Mutating a nanobody against tropinone reductase I

The target is tropinone reductase I from Pentapetalae, possibly a single domain of it: MAEAKINLGDRWSLKGLTALVTGGSRGIGHAIVEELARSGAVVHTCSRSQRDLHERLLEWESKGLKVTGSVCDLISRDEREKLMETVSSAFDGKLNILVSLAPY

The starting nanobody, numbered sequentially along its chain: EVQLVESGGGLVQAGESLRLSCAASGSISSILNMGWYRQPPGKQREGVAAINLDDLKYYAESVKGRFAISKANAKNTVYLQMNSLRPEDTAVYYCKVLKGTRDYWGQGTQVTVSS

Modelled complex:
Amino acid sequence: MAEAKINLGDRWSLKGLTALVTGGSRGIGHAIVEELARSGAVVHTCSRSQRDLHERLLEWESKGLKVTGSVCDLISRDEREKLMETVSSAFDGKLNILVSLAPY
Amino acid sequence: EVQLVESGGGLVQAGESLRLSCAASGSISSILNMGWYRQPPGKQREGVAAINLDDLKYYAESVKGRFAISKANAKNTVYLQMNSLRPEDTAVYYCKVLKGTRDYWGQGTQVTVSS
Repeated sequence: MAEAKINLGDRWSLKGLTALVTGGSRGIGHAIVEELARSGAVVHTCSRSQRDLHERLLEWESKGLKVTGSVCDLISRDEREKLMETVSSAFDGKLNILVSLAPY
Repeated sequence: EVQLVESGGGLVQAGESLRLSCAASGSISSILNMGWYRQPPGKQREGVAAINLDDLKYYAESVKGRFAISKANAKNTVYLQMNSLRPEDTAVYYCKVLKGTRDYWGQGTQVTVSS
């Protein structure tokens, strides 16, 4: 389950850290992505819905947050493996934070 | 370390077009996002356009429909096609690359649009 970090400027900053949040396009996942990125992390997220993901990525870009994403159906083993390859490549093999939300 | 080389700026008249280029070299693996920012005279730097790993493109509202961002992956180069230029587009344009967790910035190229 996820543990949220709150508030820029606190002693505990996530600047320089990388995160993957599965299912970040809505609900609790959306809030977690936003809070991690506001704390300074670079966040990769995923969604089964390309439309929802693109809407969220546009929103986060307008807020100056460092978020990237890929379309992934987490039920599919092949798509989960591709997601992890994408994340490993994007973060040069250094994933610091994983928030794995249940599908749906 | 990423080095960014910007080109294509200049002086043009309103209504004309320019194309900016930004070539990235050096340690270029793990580039997450490439984009353009601008700083108008006497104002704070603002985002213009960006493109991610999957060619998802973002534009500031003030440039939508007039500017187009693209990239040539084989050359690690991002372009900004600027059409229907207006005097308010006058600014120093900066290329930015997000690699890993770090931002890299170019030195900027001046775009001046006269009426």

All structures and effects on binding here are a prediction model's presumably sensible guesses, not measurements.

1. Q: The binder's Leu98, in CDR3, rests against the target's Lys66. What does L98W do?

A: Predicted affinity is lower, and the starting nanobody remains the working design. The candidate has no reliable modelled position on the target, so contacts cannot show whether the fault lies with tryptophan itself or with its surroundings.

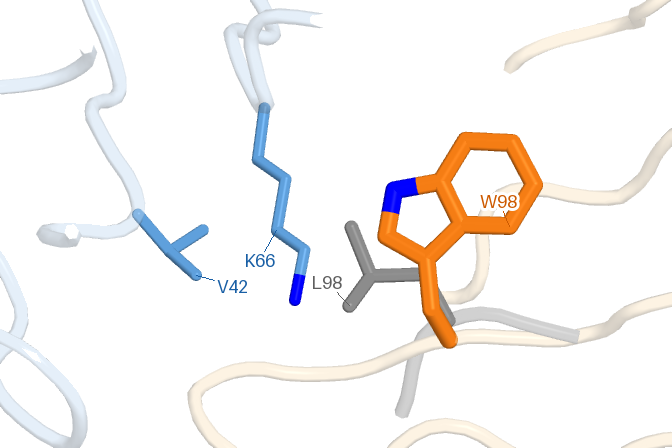
L98W overlaid on the earlier pose, with the old side chain gray, the new one orange, and the target's Val42 and Lys66 blue. These views use one predicted model apiece and draw its polar contacts as dashes; the text goes by what most predictions agree on, which may be fewer bonds.

2. Q: Asp103 in CDR3 forms a salt bridge with the target's Lys66. How does D103G fare?

A: It is expected to reduce affinity and is dropped. The binding geometry is uncertain, but glycine cannot pair with a positive charge and may also loosen the loop.

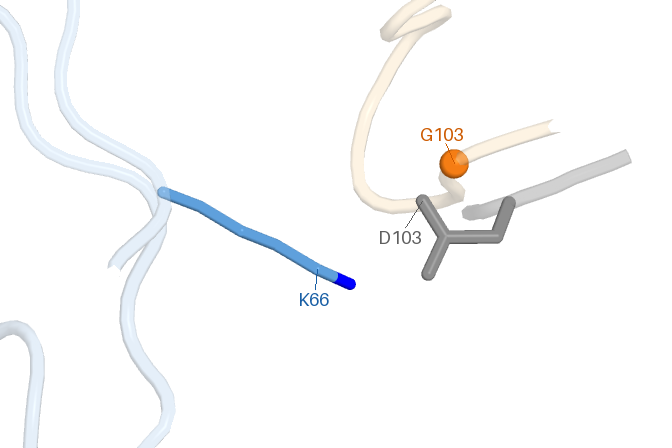
D103G beside the target's Lys66.

3. Q: The binder's Asn33 grazes the target's Glu61, its Asp54 brushes Gly69 and Ser70, and its Leu98 lies on Lys66. What follows from N33T/D54N/L98I?

A: The combination is predicted to be harmful and is set aside. These substitutions are chemically modest, yet no dependable complex emerges, and none can be blamed individually.

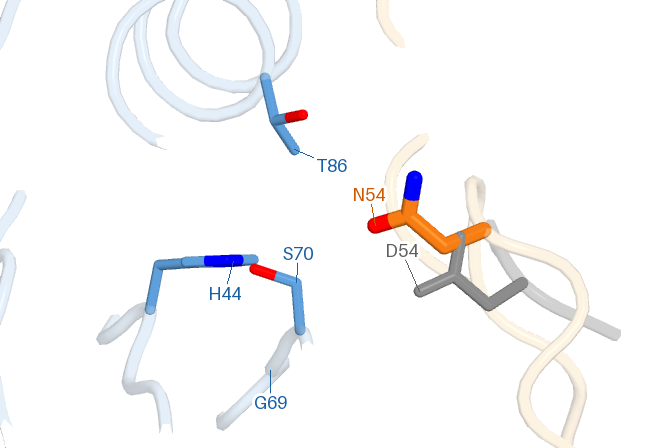
D54N near the target's His44, Gly69, Ser70 and Thr86.

4. Q: L98V shortens the binder side chain that meets the target's Lys66. What happens?

A: Predicted affinity falls, so leucine stays. The candidate cannot be placed with confidence. Valine, which branches close to the backbone, may not reach the hydrocarbon part of the lysine.

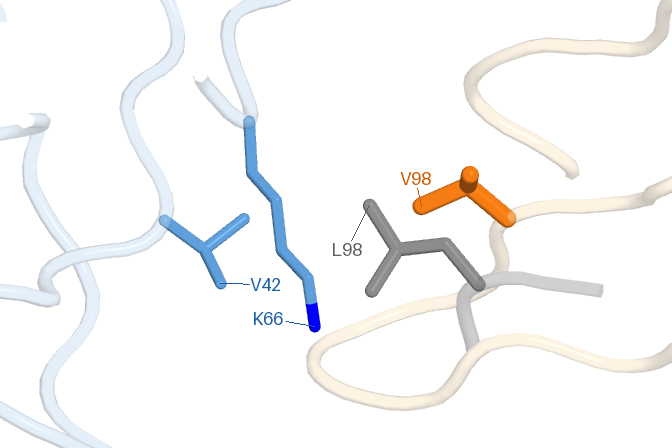
L98V with the target's Val42 and Lys66.

5. Q: In CDR3, Leu98 contacts the target's Lys66, Gly100 skims its Val42 and Ala90, and Arg102 has no lasting partner. What comes of L98W/G100L/R102E?

A: It is expected to reduce affinity, and the working design stands. Two side chains grow and a charge is reversed, but without a trustworthy structure these effects cannot be untangled.

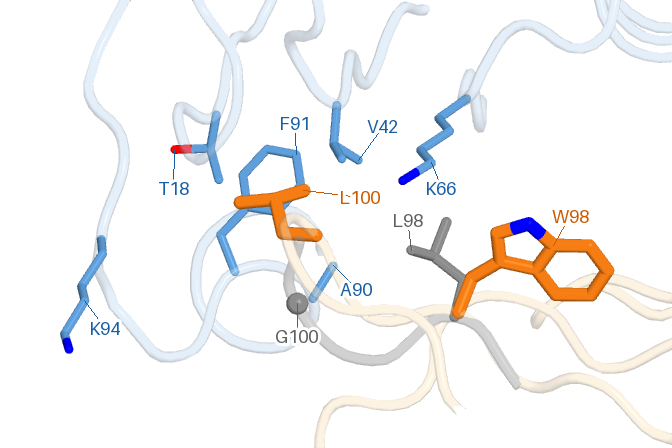
L98W/G100L overlaid on the earlier pose, near target residues including Val42, Lys66, Ala90 and Phe91.

6. Q: The binder's Asp54 lightly touches the target's Gly69 and Ser70, while its Leu98 leans on Lys66. What is the effect of D54S/L98Y?

A: Predicted affinity is lower, and neither mutation is kept. The docking is unresolved, leaving open whether the lost charge or the added ring matters more.

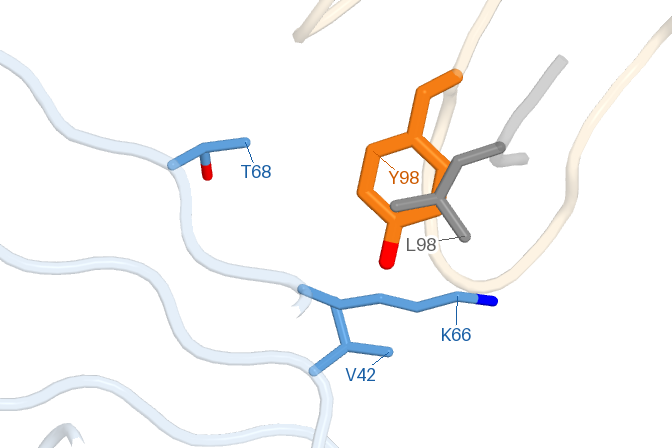
L98Y beside the target's Val42, Lys66 and Thr68.

7. Q: Asn33 in CDR1 just reaches the target's Glu61, and Tyr58 in CDR2 lies along a target helix at Leu57, Leu58 and Glu61. How does N33G/Y58F do?

A: The pair is predicted to be harmful and is discarded. No clear binding mode appears. Glycine may make CDR1 too flexible, or the tyrosine hydroxyl may be useful near the glutamate.

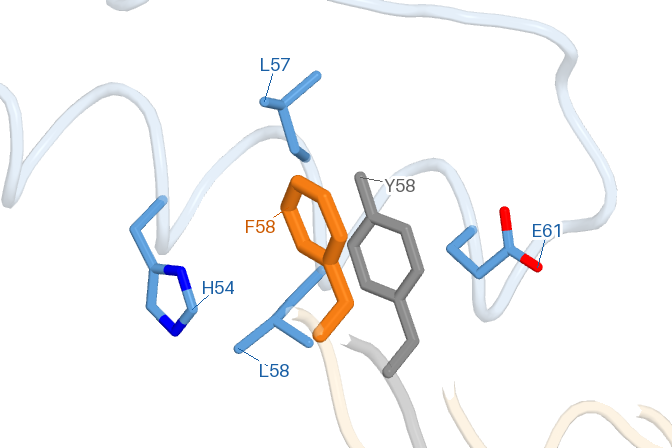
Y58F with the target's His54, Leu57, Leu58 and Glu61.

8. Q: In CDR2, Asn52 grazes the target's Leu57 and Leu53 grazes its Ala90, while Asp103 in CDR3 pairs with its Lys66. What does N52Q/L53F/D103T do?

A: It is expected to enhance affinity and becomes the working design. Gln52 lies against the target's Thr68 and hydrogen bonds to the backbone of Gly69, and Phe53 settles among the target's His44, Thr68, Thr86 and Ala90. Thr103 hardly reaches Lys66, but the binder's Lys96 gains a salt bridge to the target's Glu61. The binder's Ser30 loses its hydrogen bond to the target backbone at Ser89. The longer amide and broad ring probably outweigh the losses, though no mutation is isolated.

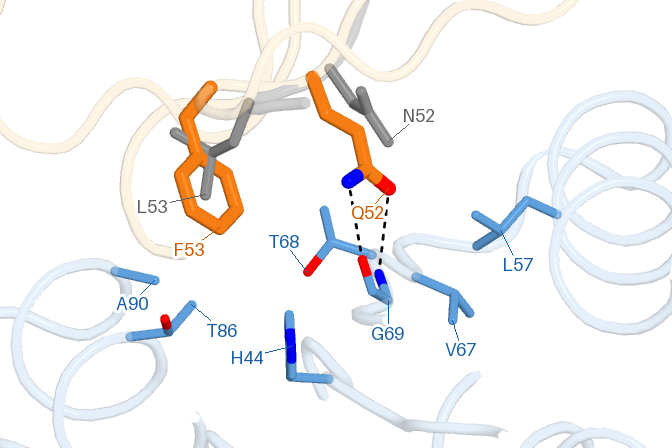
N52Q/L53F among target residues including His44, Thr68, Gly69, Thr86 and Ala90.

9. Q: The binder's Leu32 sits on the target's Ala90 and Phe91, and its Tyr58 covers His54, Leu57, Leu58 and Glu61. What results from L32E/Y58A?

A: Predicted affinity is far lower, so candidate 8 remains the working design. There is no reliable complex to inspect. Placing a charge against a nonpolar patch and stripping a ring from the helix could each be costly.

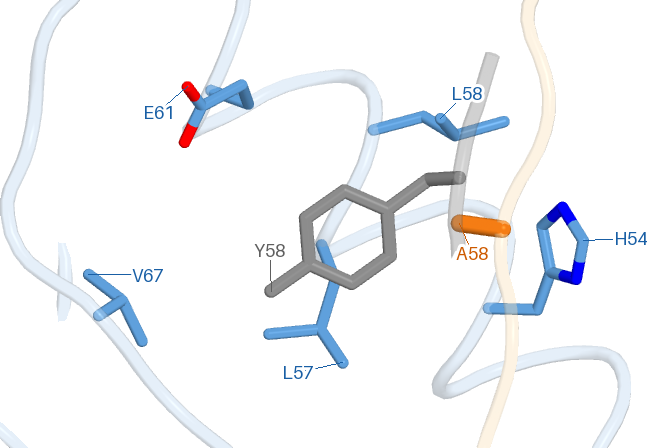
Y58A facing the target's His54, Leu57, Leu58, Glu61 and Val67.

10. Q: In CDR2, Phe53 contacts the target's His44, Thr68, Thr86 and Ala90, Tyr58 spans the helix from His54 to Glu61, and Tyr59 brushes the target's Leu58. How does F53Y/Y58H/Y59N fare?

A: It is predicted to be harmful and is not kept. Tyr53 retains only Thr86, His58 loses Glu61, and Asn59 merely skims the helix. The binder's Asn33, Gln52 and Leu56 pick up the target's Thr68, Leu57 and Gln50, respectively. These gains apparently fail to offset the poorer fit of the more polar rings.

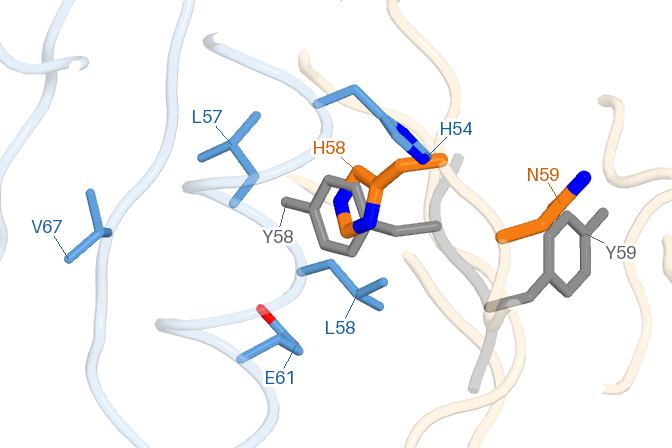
Y58H/Y59N near the target's His54, Leu57, Leu58 and Glu61.

11. Q: The binder's Asn33 sits at the edge of the target's Glu61, and its Leu98 now touches both Val42 and Lys66. What does N33T/L98W bring?

A: Predicted affinity is higher, and both mutations join the working design. Trp98 spreads across the target's Val42, Lys66, Val67 and Thr68, while Thr33 only grazes Glu61 and Thr68. The binder's Thr103 gains a hydrogen bond to Lys66, and its Thr101 lets go of Gly16, Val42 and Lys66. Since L98W alone is predicted to harm the starting design, the ring probably needs Thr33, the mutations from candidate 8, or both.

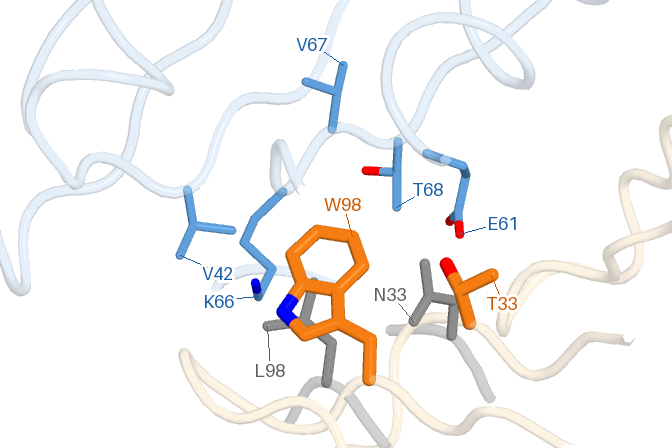
N33T/L98W with the target's Val42, Glu61, Lys66, Val67 and Thr68.

12. Q: Gly100 in CDR3 makes only glancing contact with the target's Val42. What happens with G100L?

A: It is expected to enhance affinity greatly and is carried forward. Leu100 nestles against the target's Val42 and Phe91, and the binder backbone at positions 99 and 100 hydrogen bonds to Lys66, while Thr103 loses its bond there. The binder's Trp98 adds packing and a hydrogen bond to Glu61. This single mutation earns the credit, probably by covering a hydrophobic patch and steadying the loop. Its presence in the rejected candidate 5 suggests that context matters here too.

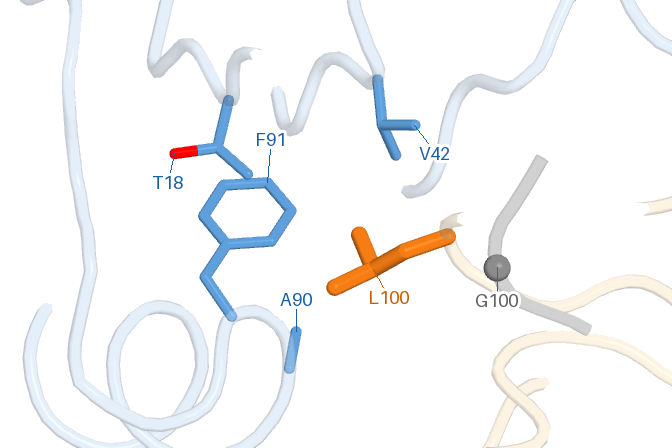
G100L beside the target's Thr18, Val42, Ala90 and Phe91.

13. Q: The binder's Lys99 hydrogen bonds through its backbone to the target's Lys66. What is the effect of K99S?

A: The mutation is predicted to be helpful and enters the working design. Ser99 keeps that bond, while backbone bonds from the binder's Leu100 and Thr101 to Lys66 are lost, so the contacts do not explain the gain. Removing a positive charge near the target's lysine is one possible reason.

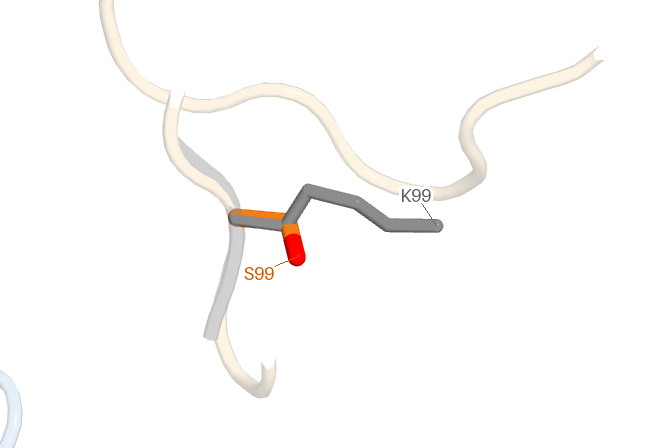
K99S, with no target residue close enough to be drawn.

14. Q: The binder's Leu32 rests on the target's Ala90, its Phe53 meets Thr68, Thr86 and Ala90, and its Thr103 skims Lys66. What follows from L32G/F53W/T103Y?

A: Predicted affinity drops sharply, and the working design is unchanged. The candidate finds no convincing position. Glycine removes a nonpolar contact and tryptophan may overfill the site that holds phenylalanine, but Tyr103 could also contribute.

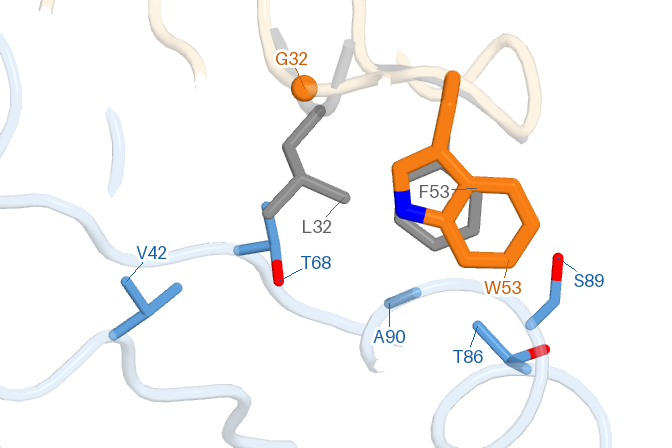
L32G/F53W overlaid on the earlier pose, near the target's Val42, Thr68, Thr86, Ser89 and Ala90.

15. Q: The binder's Phe53 lies against the target's Thr68, Thr86 and Ala90, and its Ser99 backbone bonds to Lys66. How does F53L/S99M do?

A: It is expected to reduce affinity greatly and is rejected. No dependable structure results. Leucine may cover too little of the surface that the flat ring occupies, although a cost from methionine cannot be excluded.

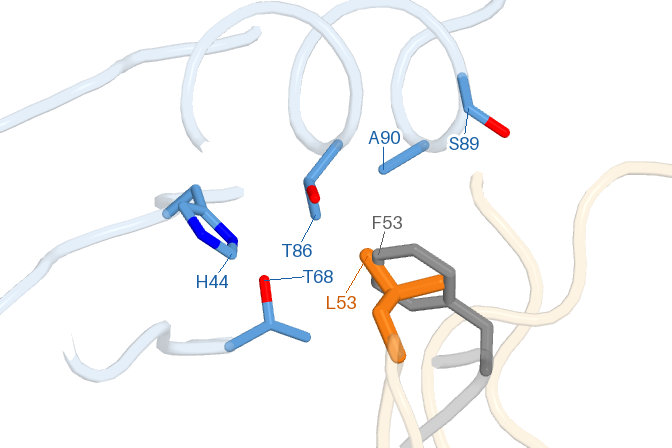
F53L among the target's His44, Thr68, Thr86, Ser89 and Ala90.

16. Q: Ser30 in CDR1 brushes the target's Asp92, and Phe53 in CDR2 bridges the target's strand at Thr68 and helix at Thr86 and Ala90. What does S30P/F53V do?

A: The pair is predicted to be very harmful and is dropped. Neither new residue holds a steady contact, though the binder's Gln52 gains a hydrogen bond to the target backbone at Val67. Valine is probably too short to span the site, and proline may also distort CDR1.

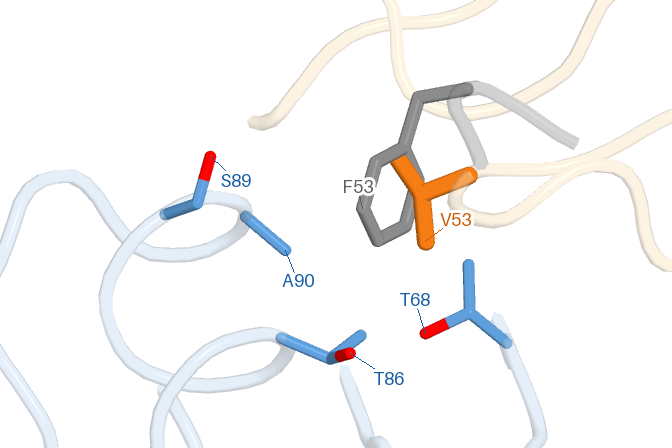
F53V with the target's Thr68, Thr86, Ser89 and Ala90.

17. Q: The binder's Trp98 hydrogen bonds to the target's Glu61 and lies across Glu61, Lys66, Val67 and Thr68. What comes of W98L?

A: Predicted affinity is much lower, so tryptophan stays. Leu98 reaches only Lys66. The binder's Phe53 also loses Thr68, and its Ser99 loses the backbone bond to Lys66. In this setting the indole ring appears to supply both a broad surface and a hydrogen bond donor, while supporting neighboring contacts.

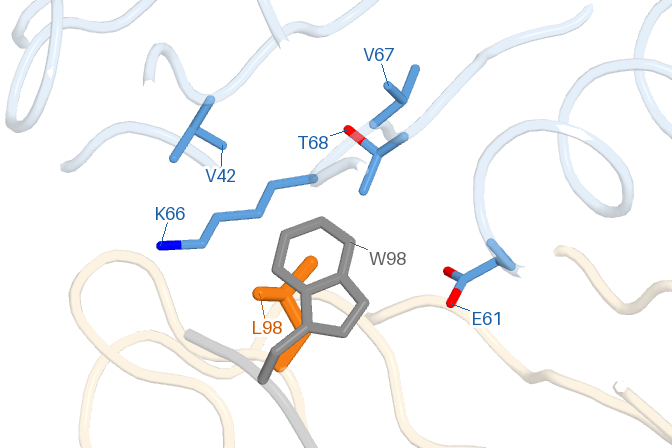
W98L beside the target's Val42, Glu61, Lys66, Val67 and Thr68.

The best design overall is candidate 13, with predicted affinity far above that of the start and a confidently modelled interface. It carries N33T/N52Q/L53F/L98W/K99S/G100L/D103T: EVQLVESGGGLVQAGESLRLSCAASGSISSILTMGWYRQPPGKQREGVAAIQFDDLKYYAESVKGRFAISKANAKNTVYLQMNSLRPEDTAVYYCKVWSLTRTYWGQGTQVTVSS

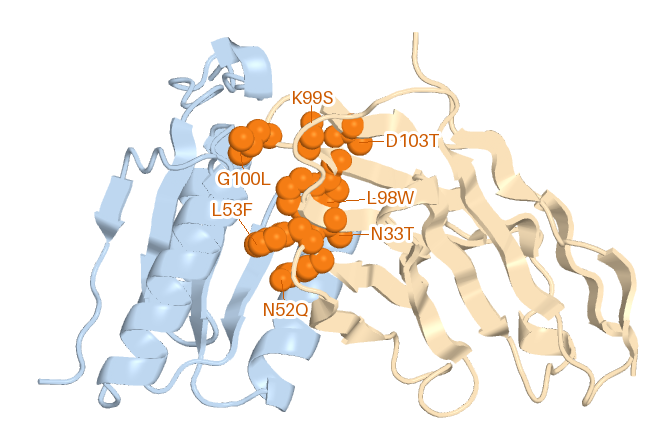
The final complex, with the target pale blue, the binder pale orange, and side chains that differ from the start as orange spheres.

Against this target, the predictions favor aromatic and hydrophobic side chains supported by a few polar bonds. In CDR3, they favor tryptophan at 98, covering the target's Lys66 to Thr68 and bonding to Glu61, and leucine at 100, covering Val42 and Phe91. Single mutations support both, but only once the CDR2 changes, Thr33 and Thr103 are in place. Position 99 meets Lys66 through its backbone, and a small neutral serine is preferred there to lysine.

In CDR2, the predictions favor phenylalanine at 53 against the target's Thr68, Thr86 and Ala90, glutamine at 52 to reach the Gly69 backbone, and tyrosine at 58 along the helix from His54 to Glu61. In CDR1, Leu32 offers a nonpolar contact to Ala90. These preferences come from combined mutations and are less certain. The binder's Lys96 and framework Tyr37, neither of them varied, engage the target's Glu61 through a salt bridge and hydrogen bonds, respectively.

The predictions argue against smaller, larger or more polar replacements for the binder's Phe53, charge or glycine at 32, replacing Tyr58, and shrinking Trp98 once its neighbors accommodate it.